# Side-chain replacements in a minibinder against aminoglycoside phosphotransferase

The target is an aminoglycoside phosphotransferase from Bacillales.

Target sequence: MNEQELIDNIVKGIDTLHGSSRISKINKGYSNDQKFLVEKNGQLYLLKCFALDELAAKQAEYEVLQRMQLYDVNCSKPIEMSTLPNTEMGYMLLTYIDGDEATEAIPAYSAEVQYTIGLEAGQELAKMHKWHAPASVLSWHDRKLAKHKSYIEQYMASGARMKNDAKILSFIEQNLYLMKDRPNVFQHDDFHVGNLIVNEGKLAGVIDFNRWDWGDPVHEFLKAGMFSSEISIPFTIGTIKGYHGDREPDEKFWTLYSLYLAMTIISSIVWILKVRPVELPIMVEKLERVLEDHHYFDSIVPRWYLEVQEYETGSL

Starting binder sequence: MLTLSEFKRLRRELNSAVTSEEYLDVFDDFFEEFGSFELDFEGEDEEEVEEAKEFFDKFLDKAWWDLF

Computed backbone of the complex, before any changes:
Amino acid sequence: MNEQELIDNIVKGIDTLHGSSRISKINKGYSNDQKFLVEKNGQLYLLKCFALDELAAKQAEYEVLQRMQLYDVNCSKPIEMSTLPNTEMGYMLLTYIDGDEATEAIPAYSAEVQYTIGLEAGQELAKMHKWHAPASVLSWHDRKLAKHKSYIEQYMASGARMKNDAKILSFIEQNLYLMKDRPNVFQHDDFHVGNLIVNEGKLAGVIDFNRWDWGDPVHEFLKAGMFSSEISIPFTIGTIKGYHGDREPDEKFWTLYSLYLAMTIISSIVWILKVRPVELPIMVEKLERVLEDHHYFDSIVPRWYLEVQEYETGSL
Amino acid sequence: MLTLSEFKRLRRELNSAVTSEEYLDVFDDFFEEFGSFELDFEGEDEEEVEEAKEFFDKFLDKAWWDLF
Repeated sequence: MNEQELIDNIVKGIDTLHGSSRISKINKGYSNDQKFLVEKNGQLYLLKCFALDELAAKQAEYEVLQRMQLYDVNCSKPIEMSTLPNTEMGYMLLTYIDGDEATEAIPAYSAEVQYTIGLEAGQELAKMHKWHAPASVLSWHDRKLAKHKSYIEQYMASGARMKNDAKILSFIEQNLYLMKDRPNVFQHDDFHVGNLIVNEGKLAGVIDFNRWDWGDPVHEFLKAGMFSSEISIPFTIGTIKGYHGDREPDEKFWTLYSLYLAMTIISSIVWILKVRPVELPIMVEKLERVLEDHHYFDSIVPRWYLEVQEYETGSL
Repeated sequence: MLTLSEFKRLRRELNSAVTSEEYLDVFDDFFEEFGSFELDFEGEDEEEVEEAKEFFDKFLDKAWWDLF
């Protein structure tokens, strides 16, 4: 179905959008969804259209957004979801979050503003993590350990080895026990600058709840440490502190963070060998930079967290 | 190698995954079945081939992010 045919079906088929003044396509993002900005009665909406073979995943996303309202999370608000008449598509109608993506917008602000936006983001993440997994979901310890054991076996059988990987493997083995009895909570699972909207130096909201899972709250900080810190160290530190009530994370937080990072170094090698083996040297180079931030886990706290903190305390 | 038919099955199973772990499990299961993600689309309709390659590239980028 071409774009104009889809727009025509939207106008005819979605009663809630009758009398809309404007519908325009949004061509941004990695999703297979077709996204539209819709204006009706001075209000802005996000309409996502999707193929019906995605219905189960889209229903789960919609229910996640409903749950986020219960926890007062600043994100897209779900309005309705249904099938689009006379098509093989479904749709999801959400409120629109007006502003700029934080990846592009944050570097233009002062370090203090970047840190403050980070505090707000961390506070939102803390709200999300109040949602505990149902009892039917296997514990984080059992799920993560089983996956790690599988990746270790594949890593050891591969022809690829990281430099000094005995140190990495020893660090993992010494700390596996820390996963026991960890909480198993909702994970946005894509929580980083690319999925935050900012407006006039403030967090406007969180987007893209389509890749969620259950897990240890600490595990959610890997993307912040790996990717958001490359865009803004002040924002990333703010996110960590905002999550903890503007307090320093304890030693257990950093040990678990480093444990999951070490596990991900192993799984990344296994992954690249499966899907793009010619890119192994590029992956190794990236992972070596990550290891240097931790001095091969001689430090459980990454270098970027320790080096720049003047904006959070000011001159004392 | 994956034929276009096998790739279409992969796409359908990926599109039905709900959690990030389920997404990665689909990929791991296909790797166990086929031994590689190299594509063999010779002789297929060029428009379908181009669409399939575009989806595959997007999927790989997303799935690596799920490791973190």

All structures here are computed, so every effect on binding is a prediction rather than a measurement.

1. T19D replaces a binder loop threonine that rests against target W212 and D213. The variant comes out behind the starting design in the prediction, and the start remains the running best. The aspartate only grazes W212, while binder V18 loses its contact with that tryptophan and binder E21 its backbone hydrogen bond to D213. A negative charge beside the target's own aspartate probably unsettles the loop.

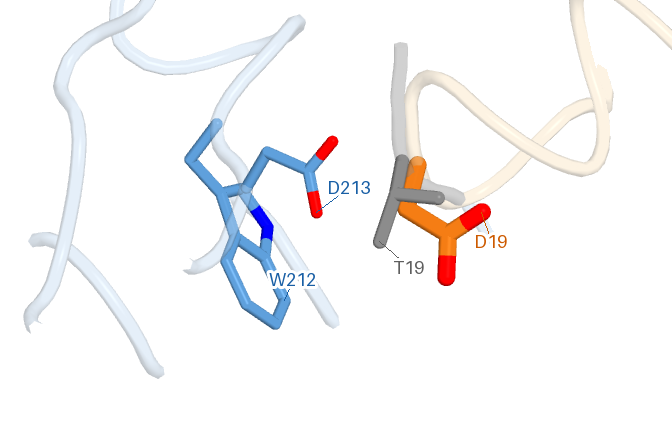
Close-up of T19D, with the old side chain in gray, the new one in orange and target W212 and D213 in blue. Dashes in these pictures mark polar contacts in a single prediction; the text follows the consensus of the predictions, so the two can differ.

2. In the binder's third helix, W64M exchanges a tryptophan that touches target F227, W271, M283 and K286. It outperforms the starting design in silico and becomes the running best. The methionine lies against target W271, I272 and V275, and binder N15 and D28 gain hydrogen bonds to target D53 and Y151, respectively. A smaller nonpolar side chain may fit this surface more easily than the rigid indole.

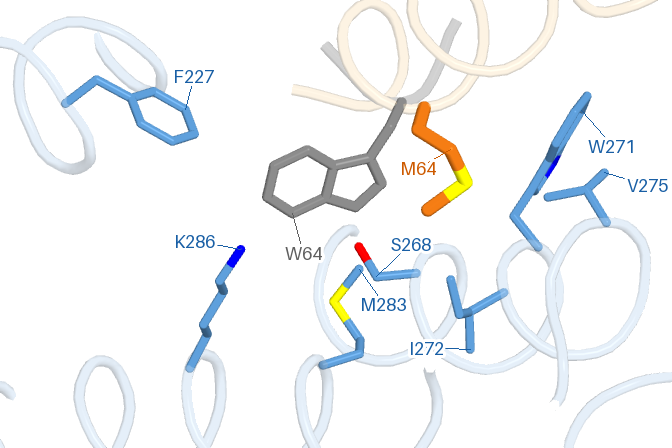
W64M among target F227, W271, I272, V275, M283 and K286.

3. S16E puts a glutamate in the first helix, where serine only brushes target D53 and A56. The prediction is level with the running best, and the replacement is not kept. The glutamate stays just as marginal to both residues, which suggests that this position contributes little.

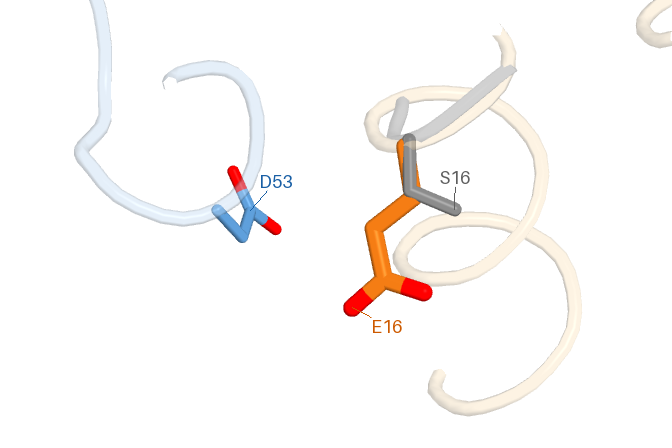
S16E beside target D53.

4. N15Q lengthens an amide side chain that hydrogen-bonds to target D53 and touches both D53 and E54. The variant performs about the same in silico, so asparagine stays. Glutamine gives up D53 and hydrogen-bonds to E54, apparently an even trade between neighboring acidic partners.

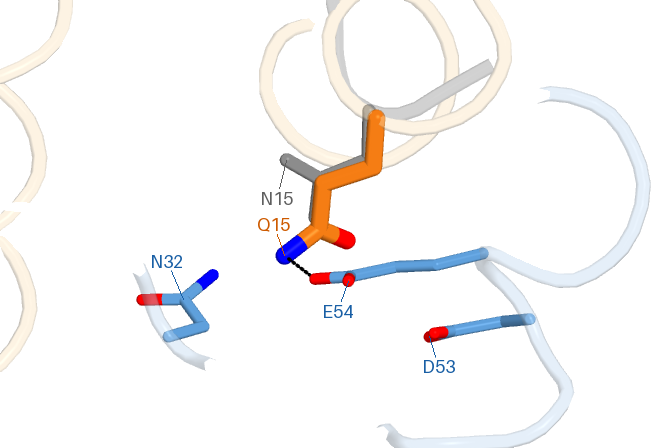
N15Q with target N32, D53 and E54.

5. F55Q replaces a third-helix phenylalanine that leans on target N32. This design comes out ahead in the prediction, and Q55 is carried forward with M64. The glutamine scarcely reaches N32 and nothing new forms elsewhere, so the contacts do not explain the gain. A polar side chain may simply suit this polar neighborhood better than an aromatic ring.

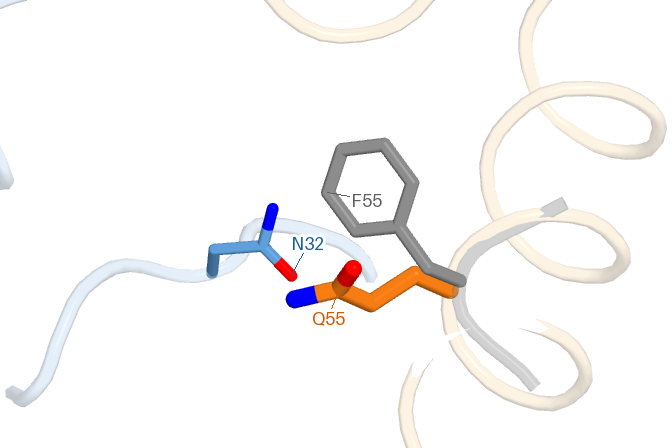
F55Q next to target N32.

6. T19V/L24F/K58R alters binder residues that touch target W212 and D213 (T19), W271 (L24) and Y30 (K58). The combination underperforms the running best in silico and is dropped. V19 and F24 keep the same partners, and R58 hydrogen-bonds to target N32, but binder V18 and L67 lose contact with target A60 and S267, respectively. That lost packing may be the cost, although no single replacement can be blamed.

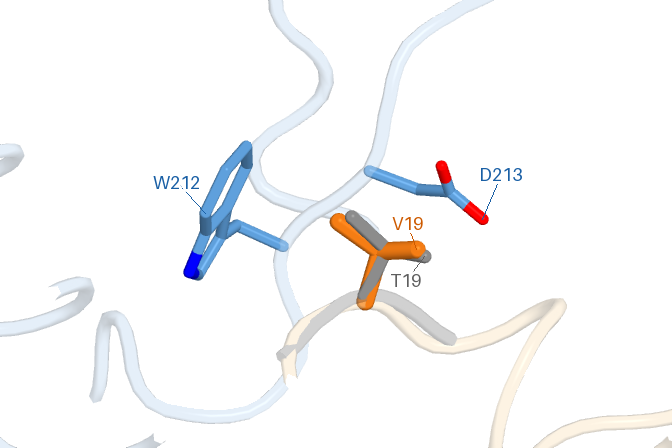
T19V with target W212 and D213.

7. V18I enlarges a loop valine in contact with target A60 and W212. The prediction shows no clear change, and valine is retained. Isoleucine keeps W212 but loses A60, suggesting that the tryptophan is the more important partner and that either branched side chain can serve it.

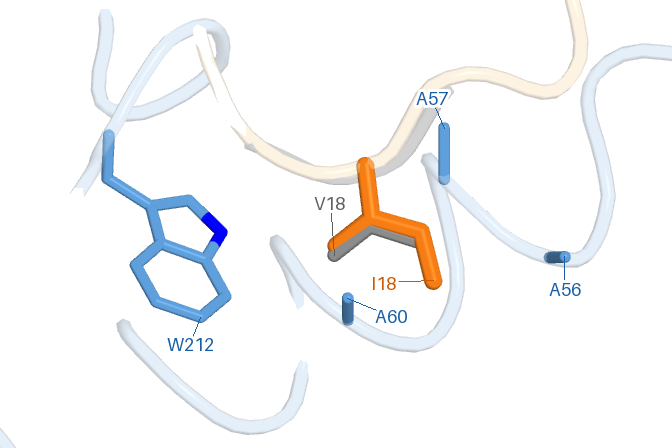
V18I near target A56, A57, A60 and W212.

8. E54K reverses the charge of a binder residue in the third helix that has no lasting contact with the target. It ties with the running best in silico and is not adopted. The lysine finds no steady partner either, which probably explains why the sign of the charge matters so little.

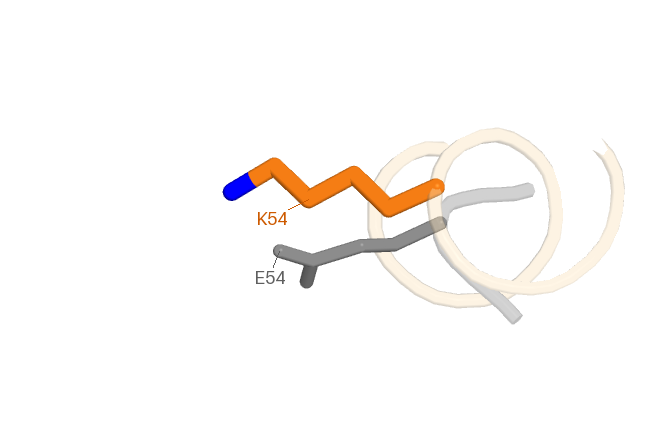
E54K on the binder, with no target residue near enough to be drawn.

9. E21D shortens a second-helix glutamate that forms a salt bridge with target R143, touches K147 and makes a backbone hydrogen bond to the like-charged D213. The two designs come out even in the prediction, and E21 stays. Aspartate preserves the salt bridge, the hydrogen bond and the nearness of like charges, giving up only the K147 contact, which seems dispensable.

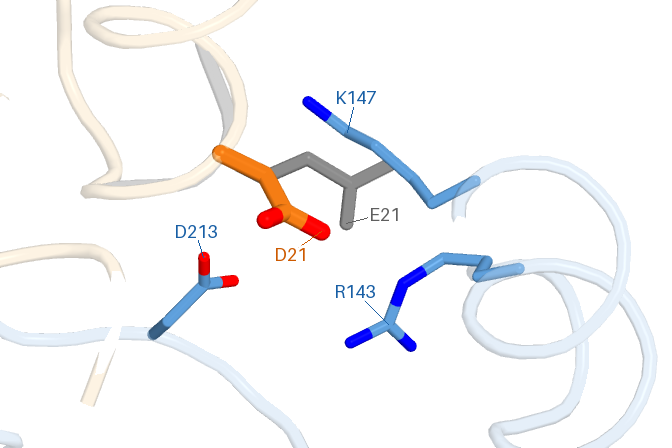
E21D facing target R143, K147 and D213.

10. M64V shortens the methionine lying against target W271, I272 and V275. In silico the variant matches the running best, which keeps M64. Valine makes only glancing contact with target V275 and M283. Since that loss costs so little, the gain in trial 2 more likely comes from removing tryptophan than from methionine's particular contacts.

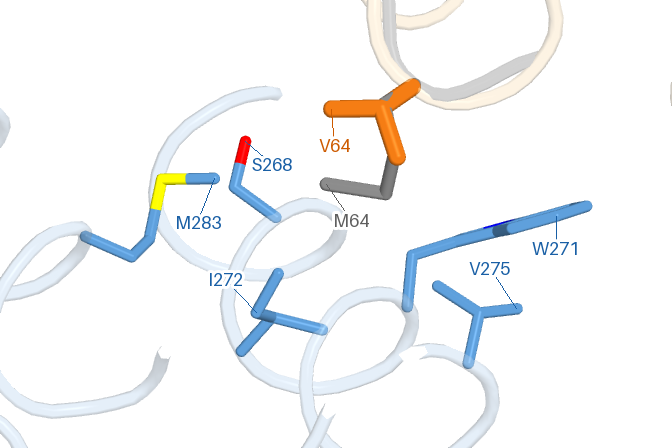
M64V with target S268, W271, I272, V275 and M283.

11. F37M/L60F/K62R changes loop residue F37 and third-helix residue L60, both touching target V275, along with K62, which lies against the like-charged target R211. The set outperforms the running best in silico, and all three replacements are carried forward. M37 keeps V275 and adds a hydrogen bond between its backbone and that of target K274. F60 spreads across target W271, I272, V275 and R276, while R62 sits much as the lysine does. Binder F31 also gains contact with W271, though binder D28 loses its salt bridge to K274. Fuller coverage of this largely nonpolar patch is a plausible cause, but the trial does not separate the replacements.

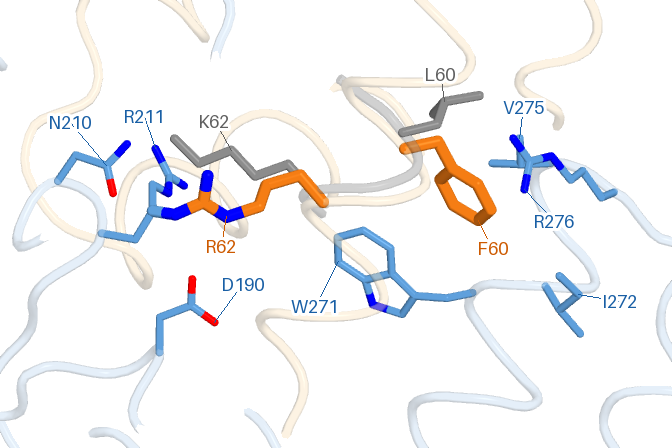
L60F and K62R with target R211, W271, I272, V275 and R276.

12. D57E extends a third-helix aspartate that forms a salt bridge with target R276. The variant comes out neither ahead nor behind in the prediction, leaving D57 in place. Glutamate retains the bridge and adds a backbone hydrogen bond to R276. The charge pairing, which either acid supplies, appears to matter more than side-chain length.

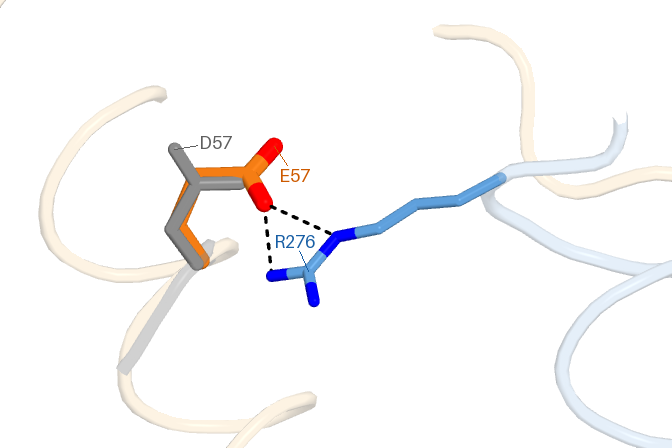
D57E beside target R276.

13. N15S/E21Y/K58E replaces the asparagine on target D53 and E54, the glutamate paired with target R143, and a lysine that only skims target N32. The outcome in silico is essentially unchanged, and none of them is kept. S15 loses the hydrogen bond to D53, and E58 remains peripheral. Y21 trades the salt bridge for contact with target R143, K147 and D213, keeping the backbone hydrogen bond. Either the lost polar bonds are worth little or the tyrosine's packing offsets them.

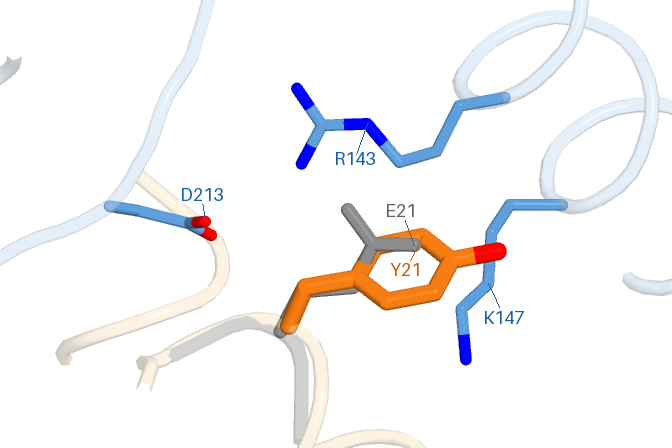
E21Y with target R143, K147 and D213.

14. T19I places isoleucine at the loop position where threonine meets target W212 and D213. The design comes out far behind the running best in the prediction and is discarded. Isoleucine still touches both residues, but binder V18 loses W212 and binder N15 loses its hold on target D53. The larger, wholly nonpolar side chain may displace the surrounding segment. Together with T19D, and less directly the combination containing T19V, this suggests a need for a small, polar, uncharged residue.

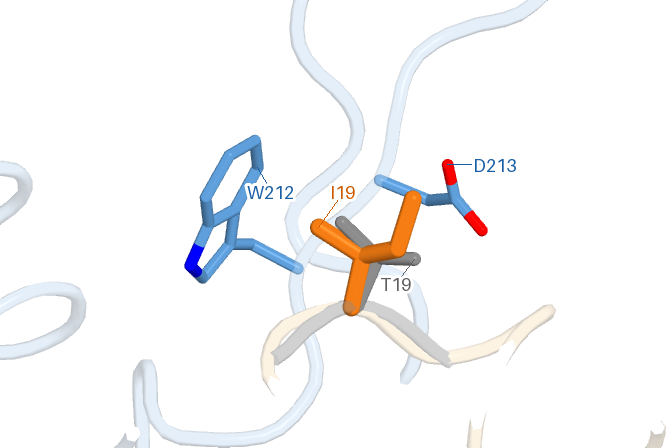
T19I against target W212 and D213.

15. F56V removes an aromatic ring in the third helix that contacts target V275. The replacement underperforms in silico, so phenylalanine remains. Valine makes no lasting contact with the target, binder F60 loses target W271, and the backbone bond between binder M37 and target K274 disappears. F56 probably both covers V275 and supports its neighbors, and a restored salt bridge from binder D28 to K274 does not make up for it.

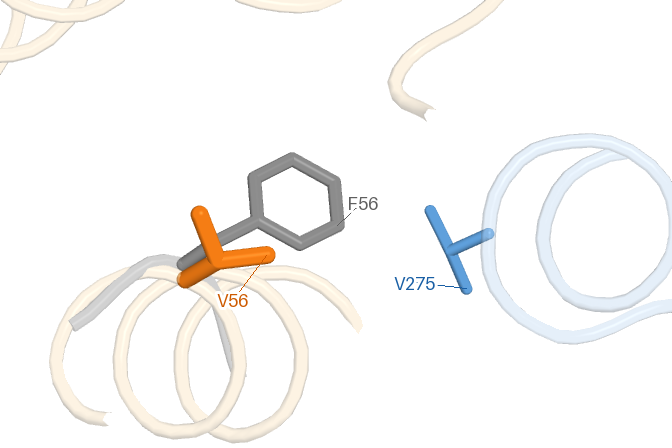
F56V near target V275.

16. F27Y adds a hydroxyl to a second-helix ring that rests on target W271. The prediction puts it on a par with the running best, and F27 is retained. Tyrosine meets W271 as well and forms no new bond to the target, so the shared aromatic ring is probably what counts.

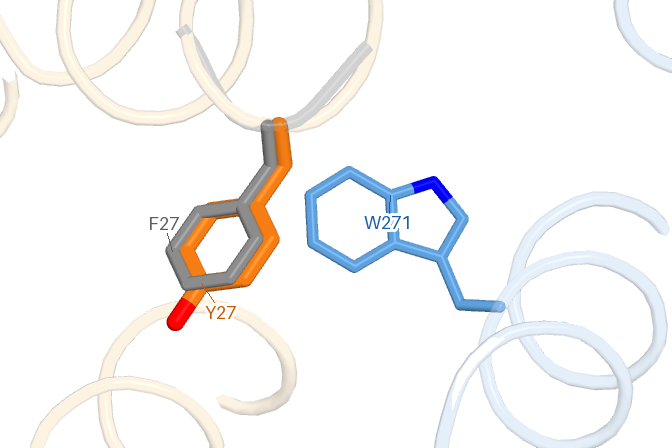
F27Y beside target W271.

17. E21M removes the charge of the glutamate that pairs with target R143 and lies close to target D213. Performance in silico is about equal, and the running best stands. Methionine lies against R143 and keeps the backbone hydrogen bond to D213, while binder V18 loses target A56. Losing the attraction to R143 may be balanced by relief of the repulsion from D213.

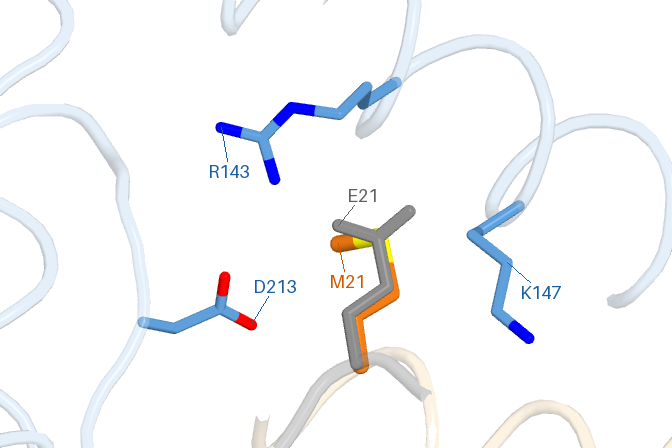
E21M with target R143, K147 and D213.

The best design overall is the one from trial 11, which carries F37M/F55Q/L60F/K62R/W64M and comes out far ahead of the starting design in the prediction, with a confidently modeled interface.

Final binder sequence: MLTLSEFKRLRRELNSAVTSEEYLDVFDDFFEEFGSMELDFEGEDEEEVEEAKEQFDKFFDRAMWDLF

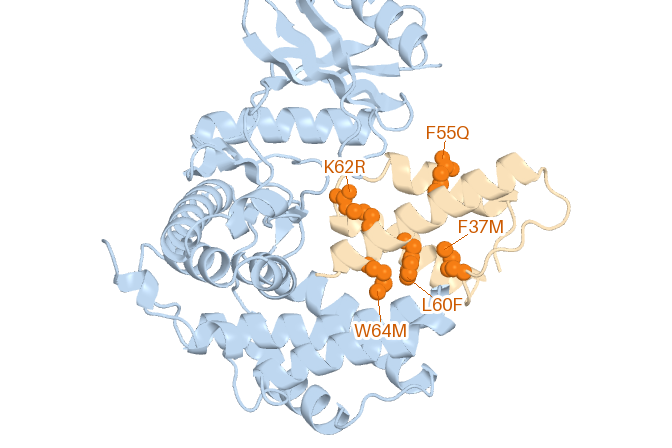
The whole final complex, with the target in pale blue, the binder in pale orange and the side chains that differ from the start as orange spheres.

The predictions favor a binder that covers the target's W271, I272 and V275 with nonpolar side chains. In the best design these include aromatic rings at binder positions 27, 31, 56 and 60, joined by L24 and M37. The ring at 56 is supported by a single replacement, whereas F60 and M37 are supported only as a set with R62. Position 64 does better with methionine than with tryptophan and accepts valine, and position 55 does better with glutamine than with phenylalanine. Binder W65, L67 and F68 extend the interface over target K223, F227 and T264, although no trial varies them.

At target W212 and D213, the predictions favor threonine at binder position 19, next to a branched nonpolar residue at 18 and the untested S20, which hydrogen-bonds to target D189. Acidic binder residues meet the target's basic ones, with D25 and D28 at K147, D57 and D61 at R276, and D66 at R211, though none of these charges is tested by removal. Binder position 21 accepts varied side chains, all keeping its backbone hydrogen bond, and the replacements tried at 15, 16 and 54 make little difference. The changes to avoid, on these predictions, are a negative charge or added nonpolar bulk at 19, loss of the ring at 56, and a return to the large aromatic residues at 55 and 64.